Target, an antibiotic biosynthesis monooxygenase from Chloroflexota: MYIVVVHSHIQPEHVERFREVTVENAEASRREAGCVRFDVIQQADDPTRFTFIEMFKSKEDGARHLETSHFTKWLEEAVPLMTEPRTRVIYQDVSLT

Starting antibody Fv: VH: EVQLVESGAEVKKPGSSVKVSCKASGGTSKYLDASWVRQAPGQGLEWMGRIYTVFGSIRYAQKFQGRVTITADESTSTAYMELSSLRSEDTAVYYCARDNLQLGAGALAYWGQGTTVTVSS VL: QSALTQPASVSGSLGQSVTISCTGTSSNIGGGNSVSWYQQHPGKAPNLMIYDDLDLKGVSNRFSGSKSGNTASLTISGLQAEDEADYYCSSYTNDDTLVFGGGTKLTVL

Modelled complex:
């Protein structure tokens, strides 16, 4: 299992647009054969902060995700809505449902 | 596909300034980002700073704060780095580089060929 | 002194594997910070080889990256003569800056 946790900080005036483009990408990403999970969550007390929990069958499937047209579209539309580049942290599973 | 072309070599006197340009081509983004990395003869790589025009942000390494100014002109797809109060220790090759934001921050995937700046009396 | 510590040199024989370490702190590697590895041949610009553990398009899969705690590692398997070069790690710090290690000269025996 290859797990990527992504954090994004969004300009306050762009939060609604970011949710829209990100939901579209998440839905397309879940249709990838190598994608096990693609969850998008927003910090409850700070709506400008988003976390993605991305799980792929393999590291290679994670790399293929970055080449998809839906990810490329997301990057083009979402980057201008951010305050800084997103961060990506690789995790290992300890206990998954 | 992204290509970065830097301005030509420069010979400077101590106390003067140098301004190096970095013209980008071949990309699809209308935004211009550029990191500047230098390498003194026989030495390692040293990050000087970066501009992200899409975020309206600039960062300088603490060592160069106050001497370095990084700017960009999106109409010409050109970034600039100006280093003032030059010393002999500033003799180095100056590279411009760009992130591959598809990967993430700090993934300097595209490099210019470097600009040699020699500071001598 | 470099913010990231690398050995000054490493060596390995043709066909063998070598690992280059890069050690920092919780503010530049240990906090989950992204780490990149660059190869530089004499007289050339650096070339990005690895971003964290991702295999990059156009780069041999003989190159692999890993992190544990405050240490990142670059492993090169099946050493070839052309792998002889300088290697730099770099991290994106908690202060939105980039720092480089001091570099490692790889000699292929």
């Amino acid at each position: 299992m290859y797990i990527v946790v992504v954090h994004s900080h969004i300009q306050p005036e762009h939060v609604e647009r970011f949710r829209e483009v990100t939901v579209e990408n998440a839905e397309a990403s879940r249709r990838e054969a190598g994608c096990v999970r693609f969850d998008v969550i927003q910090q409850a007390d700070d709506p400008t902060r988003f976390t993605f929990i991305e799980m792929f069958k393999s590291k290679e499937d994670g790399a293929r995700h970055l080449e998809t047209s839906h990810f490329t579209k997301w990057l083009e539309e979402a980057v201008p809505l951010m305050t800084e580049p997103r961060t990506r942290v690789i995790y290992q599973d300890v206990s998954l449902t | 596909e992204v290509q970065l072309v830097e301005s030509g070599a420069e010979v400077k006197k101590p106390g003067s300034s140098v301004k190096v340009s970095c013209k980008a081509s071949g990309g699809t983004s209308k935004y211009l980002d550029a990191s500047w990395v230098r390498q003194a003869p026989g030495q390692g790589l040293e990050w000087m700073g970066r501009i992200y025009t899409v975020f309206g942000s600039i960062r300088y390494a603490q060592k160069f704060q106050g001497r370095v100014t990084i700017t960009a002109d999106e109409s010409t797809s050109t970034a600039y780095m100006e280093l003032s109060s030059l010393r002999s220790e500033d003799t180095a090759v100056y590279y411009c580089a760009r992130d591959n934001l598809q990967l993430g921050a700090g993934a300097l995937a595209y490099w210019g060929q470097g600009t040699t700046v020699t500071v001598s009396s | 002194q470099s913010a990231l510590t690398q050995p000054a040199s490493v060596s390995g024989s043709l066909g063998q594997s070598v690992t280059i370490s890069c050690t920092g702190t919780s503010s530049n590697i240990g906090g989950g910070n992204s780490v990149s590895w660059y190869q530089q041949h004499p007289g050339k610009a650096p070339n990005l080889m690895i971003y964290d553990d991702l295999d990059l398009k156009g780069v041999s899969n003989r190159f692999s990256g890993s992190k544990s705690g405050n240490t990142a590692s670059l492993t090169i398997s099946g050493l070839q003569a052309e792998d002889e070069a300088d290697y730099y790690c770099s991290s994106y710090t908690n202060d939105d800056t980039l720092v480089f290690g001091g570099g490692t000269k790889l000699t292929v025996l």

The site centres on target loop M82–R86, between a helix bearing L75, V79 and P80 and a strand bearing T87–I90. Binder residues are marked VH or VL and numbered sequentially along each chain; unmarked residues are the target's. All structures and binding outcomes here are computed predictions, with nothing measured experimentally. Each design edits the template, the best design so far.

## Design 1

Q: VH Y52 contacts P85, VH V54 meets V79 and P80, and VL D53 hydrogen-bonds to Y2 and K59. Which way does predicted binding move with VH Y52L/V54L and VL D53E?

A: Sharply downward. No reliable pose emerges, so the cause is unclear.

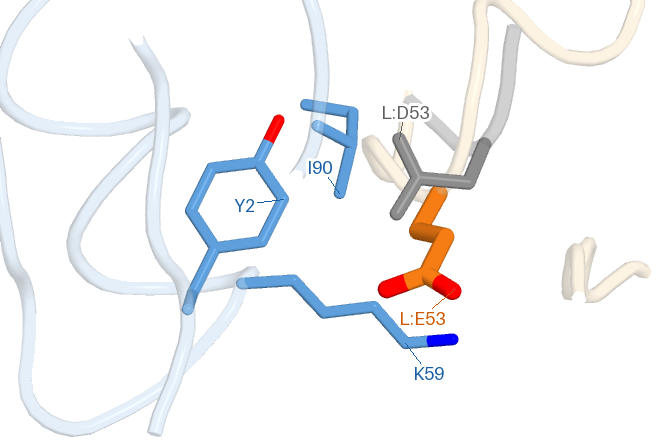
VL D53E near Y2, K59 and I90, with the old side chain gray, the new orange and target residues blue. Dashes in these pictures mark polar contacts in a single prediction; only those that persist from model to model count as bonds in the text.

## Design 2

Q: VH F55 lies against V79 and M82–P85, VH Q102 contacts L66, F71 and R86, and VL N94 has no steady partner. What is the expected outcome of VH F55K/Q102W and VL N94D?

A: Predicted binding improves, making this the template. In a shifted pose, VH K55 meets H9 and T83, near like-charged R49, while VH W102 rests on L75 and keeps the backbone bond to R86. VH Y31 gains M82 and T83; VL D94 stays free. Tryptophan may suit the hydrophobic helix surface, though no edit is isolated.

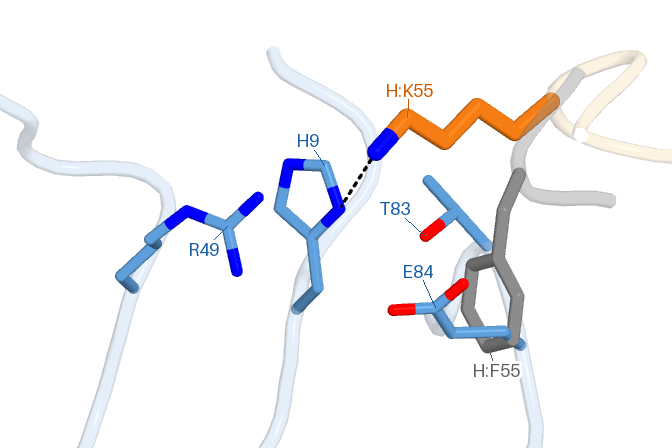
VH F55K near H9, R49, T83 and E84, with the old binder overlaid on the new pose.

## Design 3

Q: VH S29 is free, VH W102 touches L75, and VH A105 pairs backbones with R86. What does VH S29F/W102Q/A105Y do to predicted affinity?

A: Lowers it greatly. VH F29 reaches L75 and E76, VH Q102 meets F71, and VH Y105 touches T87, but VH Y31 loses M82 and T83. The gains apparently cannot replace those contacts and the tryptophan.

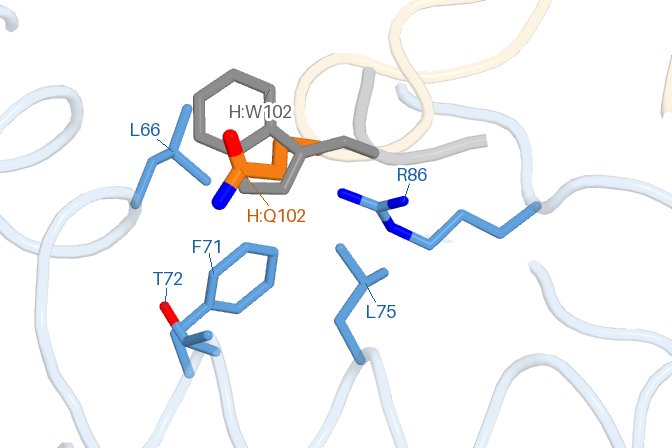
VH W102Q near F71, L75 and R86.

## Design 4

Q: VH Y31 grips M82–E84, VH L101 touches P85, and VL D53 touches K59. Is the variant with VH Y31N/L101V and VL D53I expected to bind less well than the template?

A: Yes, weaker binding is predicted. VH V101 meets V79 and R86, and VL I53 adds Y2 and I90, but VH N31 disengages. Asparagine is probably too short to make tyrosine's hydrogen bonds to the loop.

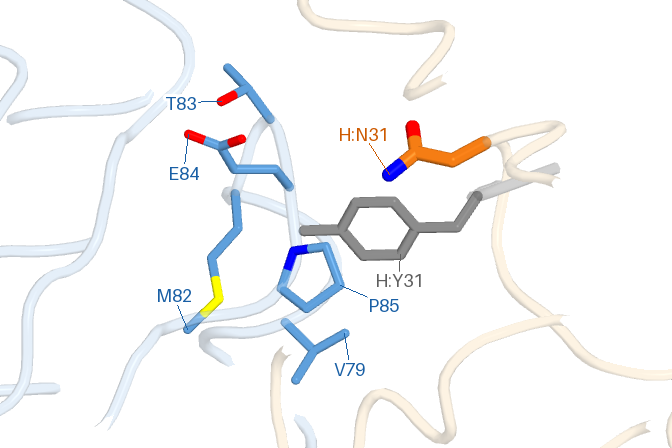
VH Y31N beside M82, T83 and E84.

## Design 5

Q: VH L103 grazes R86 and R88, and VL N33 grazes R88 and V89. Where does modelled binding move with VH L103Q and VL N33D?

A: Far downward. The pose becomes uncertain, which such light contacts do not explain.

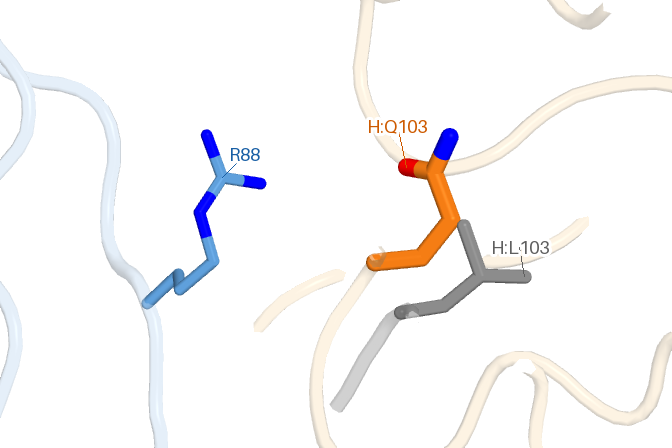
VH L103Q beside R88.

## Design 6

Q: Framework residue VL Y51 lacks a steady contact, and VL D53 touches K59. What is expected of VL Y51F/D53I?

A: Modelled binding diminishes. VL F51 brushes R88, VL I53 meets I90, and a pose shift takes VH Y31 off M82 and T83. Aspartate may suit positively charged K59 better than isoleucine does.

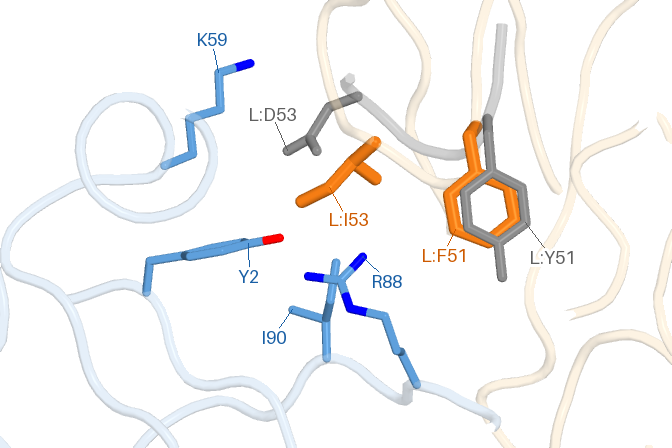
VL Y51F/D53I among Y2, K59, R88 and I90.

## Design 7

Q: VH V54 contacts Q11 and T83, and VH A105 pairs backbones with R86. What does VH V54I/A105D do to computed affinity?

A: Lowers it steeply, leaving no dependable pose. A charge at the backbone pairing may be costly to bury, or the isoleucine may crowd its neighbours.

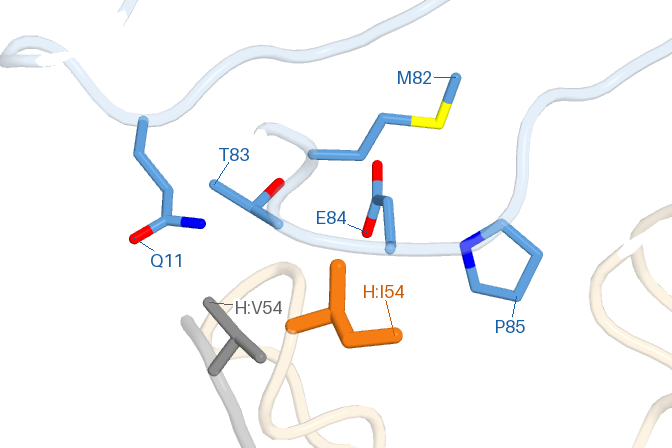
VH V54I, overlaid on the earlier pose, near Q11 and T83.

## Design 8

Q: VH L101, in CDR-H3, rests on P85. Is VH L101Q expected to bind less well than the template?

A: No, better binding is predicted, and the edit is kept. VH Q101 contacts V79 and bonds to R86 through its backbone, while VH Y31 releases E84. Glutamine may seat CDR-H3 better against this partly polar loop.

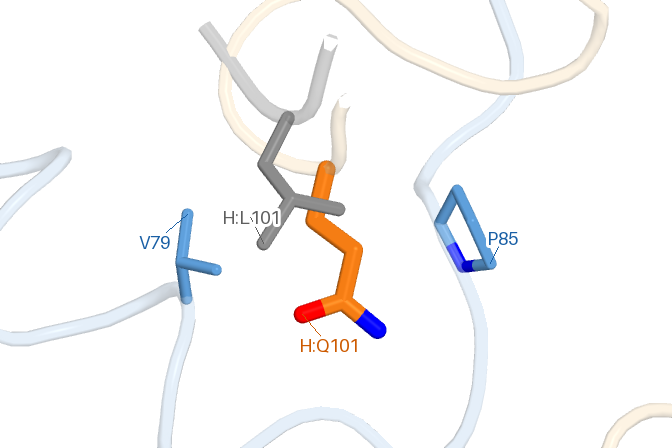
VH L101Q near V79 and P85.

## Design 9

Q: VL D55, VL K57 and VL D96 have no steady target partners. Which way does predicted binding move with VL D55T/K57P/D96R?

A: Strongly downward. Only VL R96 engages, forming a salt bridge with E84 close to R49, while VH K55 loses the bridge it makes to E84 in the template. Repulsion from R49, or proline constraining CDR-L2, may contribute.

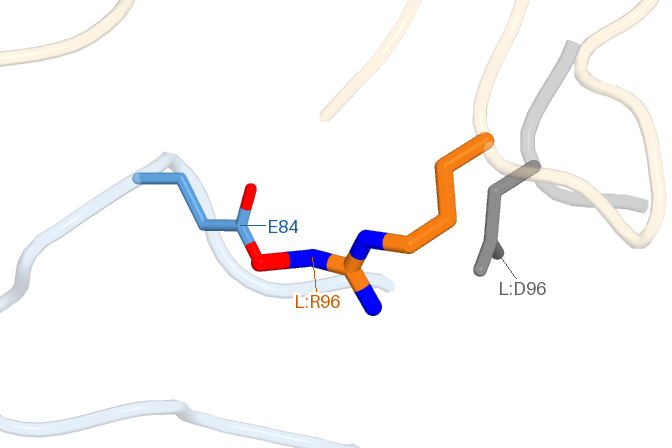
VL D96R beside E84.

## Design 10

Q: VL S34 and VL Y51 both skim R88. What is the expected outcome of VL S34Y/Y51F?

A: Much weaker binding is predicted. VL Y34 contacts T87 and bonds to R88's backbone, while VL F51 is free. However, VL G32 loses its backbone pairing with I90 and VL Y92 loses T87, suggesting that the bulky ring displaces its neighbours.

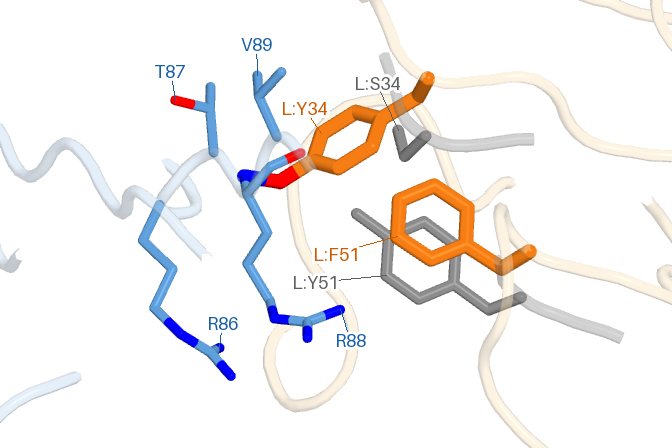
VL S34Y/Y51F along R86–V89.

## Design 11

Q: VL D96, in CDR-L3, makes no lasting contact. What does VL D96R alone do to predicted affinity?

A: Lowers it. The arginine sits near R49, and VH K55 loses its salt bridge to E84, so the cost is plausibly electrostatic.

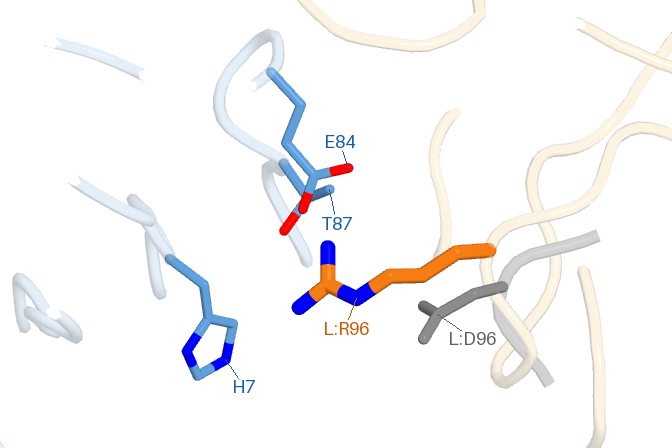
VL D96R near H7, E84 and T87.

## Design 12

Q: VH Q101 contacts V79 and R86, and VL D96 is free. Is the variant with VH Q101W and VL D96R expected to bind less well than the template?

A: No, far better binding is predicted, and both edits enter the template. VH W101 spreads over V79 and M82–P85, keeping the backbone bond to R86. VL R96 only brushes E84, and VH K55 again loses its bridge. Since VL D96R alone is unfavorable, the gain points to tryptophan, whose broad ring likely buries much of the loop.

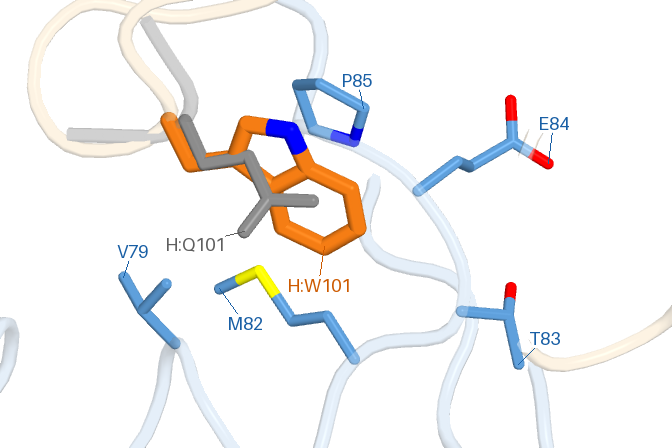
VH Q101W beside V79 and M82–P85.

## Design 13

Q: VH S29 and VH A34, in CDR-H1, lack steady contacts. Where does modelled binding move with VH S29F/A34I?

A: Downward. VH F29 reaches V79 and VH I34 stays free; these contacts do not explain the decline.

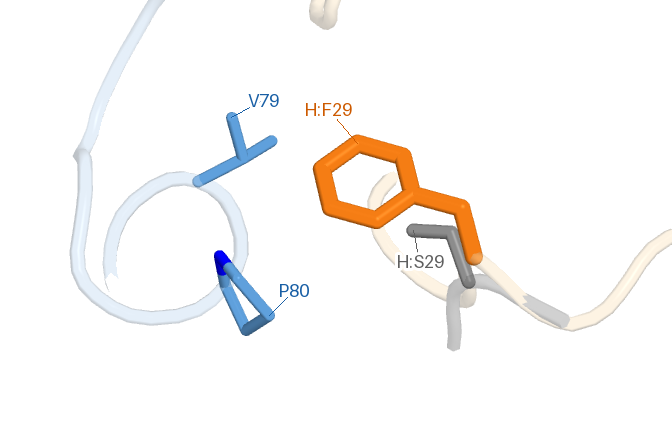
VH S29F near V79 and P80.

## Design 14

Q: VH Y31 hydrogen-bonds to Q11, VH W101 covers V79 and M82–P85, and VL G32 pairs backbones with I90. What is expected of VH Y31I/W101L and VL G32L?

A: Predicted binding is greatly diminished. VH I31 moves to V79 and P80, VH L101 retains only P85 and R86, and VL L32 trades the pairing for contact with V89. Reduced loop coverage and lost hydrogen bonds may both matter.

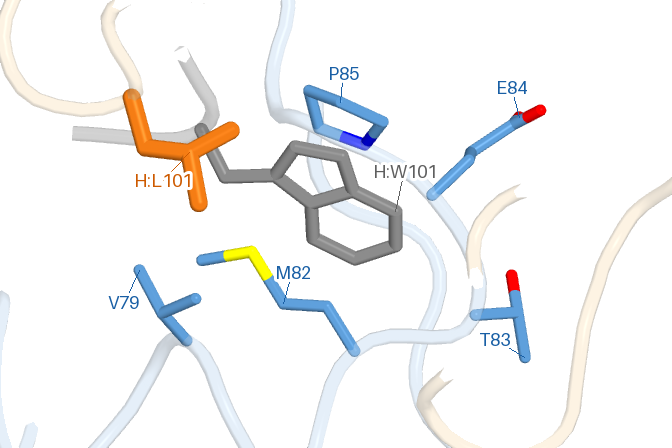
VH W101L beside V79 and M82–P85.

## Design 15

Q: VH Y31 bonds to Q11, VH L103 skims R86 and R88, and VL D53 forms a salt bridge with K59. What do VH Y31V/L103F and VL D53N do to computed affinity?

A: Lower it sharply. VH V31 disengages, VH F103 adds nothing, and VL N53 bonds to Y2 instead. VL D52 also loses its bridge to R88, so lost charge pairing is a plausible contributor.

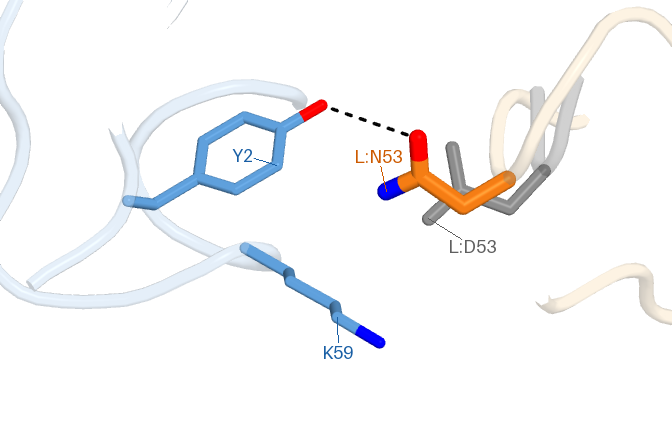
VL D53N near Y2 and K59.

## Design 16

Q: VH Y31 bonds to Q11, VH V54 meets Q11 and T83, and VH L103 grazes R86 and R88. Is VH Y31T/V54S/L103W expected to bind less well than the template?

A: Yes, that is the prediction. Both smaller side chains lose contact, probably for lack of reach, and VH K55 leaves T83. VH W103 remains peripheral.

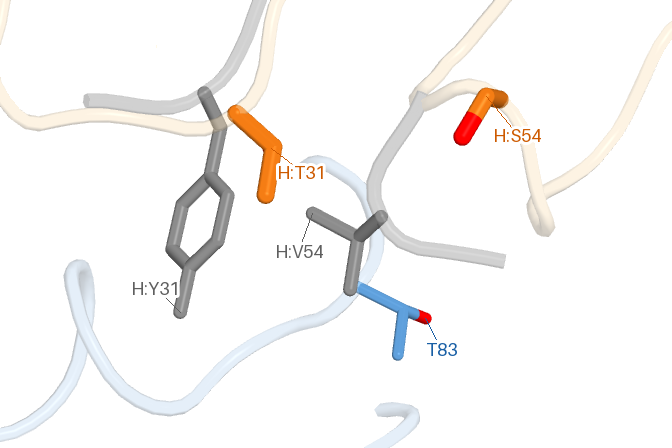
VH Y31T/V54S near T83, with the old binder overlaid on the new pose.

## Design 17

Q: VL N33 lightly touches R88 and V89. Which way does predicted binding move with VL N33V?

A: Nowhere much, and the template stays. Valine touches just as lightly, while new contacts from VH W102 to T72 and VL D53 to Y2 apparently add little.

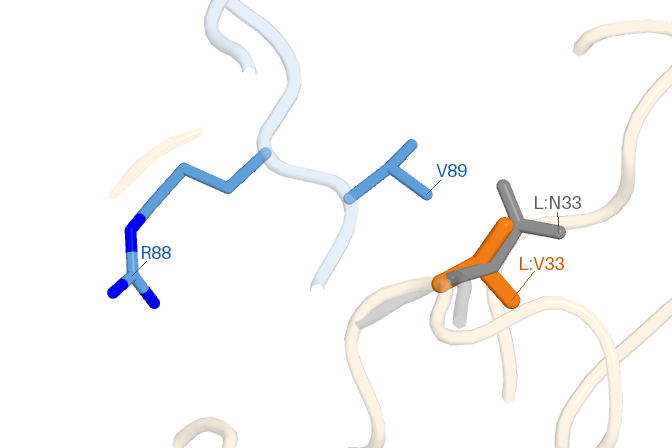
VL N33V beside R88 and V89.

## What the target wants

Design 12 is the best overall, predicted to bind far better than the start, with VH F55K/L101W/Q102W and VL N94D/D96R: VH: EVQLVESGAEVKKPGSSVKVSCKASGGTSKYLDASWVRQAPGQGLEWMGRIYTVKGSIRYAQKFQGRVTITADESTSTAYMELSSLRSEDTAVYYCARDNWWLGAGALAYWGQGTTVTVSS VL: QSALTQPASVSGSLGQSVTISCTGTSSNIGGGNSVSWYQQHPGKAPNLMIYDDLDLKGVSNRFSGSKSGNTASLTISGLQAEDEADYYCSSYTDDRTLVFGGGTKLTVL

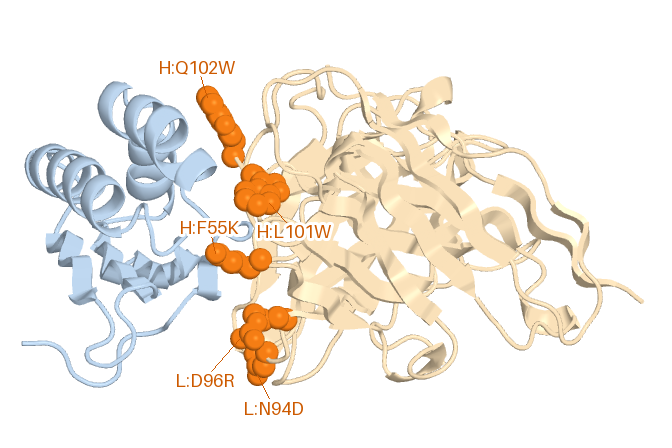
The final complex, target pale blue and binder pale orange, with side chains changed from the start as orange spheres.

The predictions favor large aromatics in CDR-H3: most clearly VH W101 over V79 and M82–P85, and probably VH W102 against L75, E76 and V79. Both join VH A105 in backbone bonding to R86, while VL G32 pairs with I90. Around this core, the predictions favor tyrosines at VH 31 and VH 52 for Q11 and P85, valine at VH 54 beside T83, and acidic VL D52 and VL D53 facing R88 and K59.

They disfavor shrinking VH Y31 or either tryptophan, neutralizing VL D53, and enlarging VH S29, VH A105, VL G32 or VL S34, although these warnings all come from combined edits. New contacts often fail to improve predicted binding when they displace existing hydrogen bonds.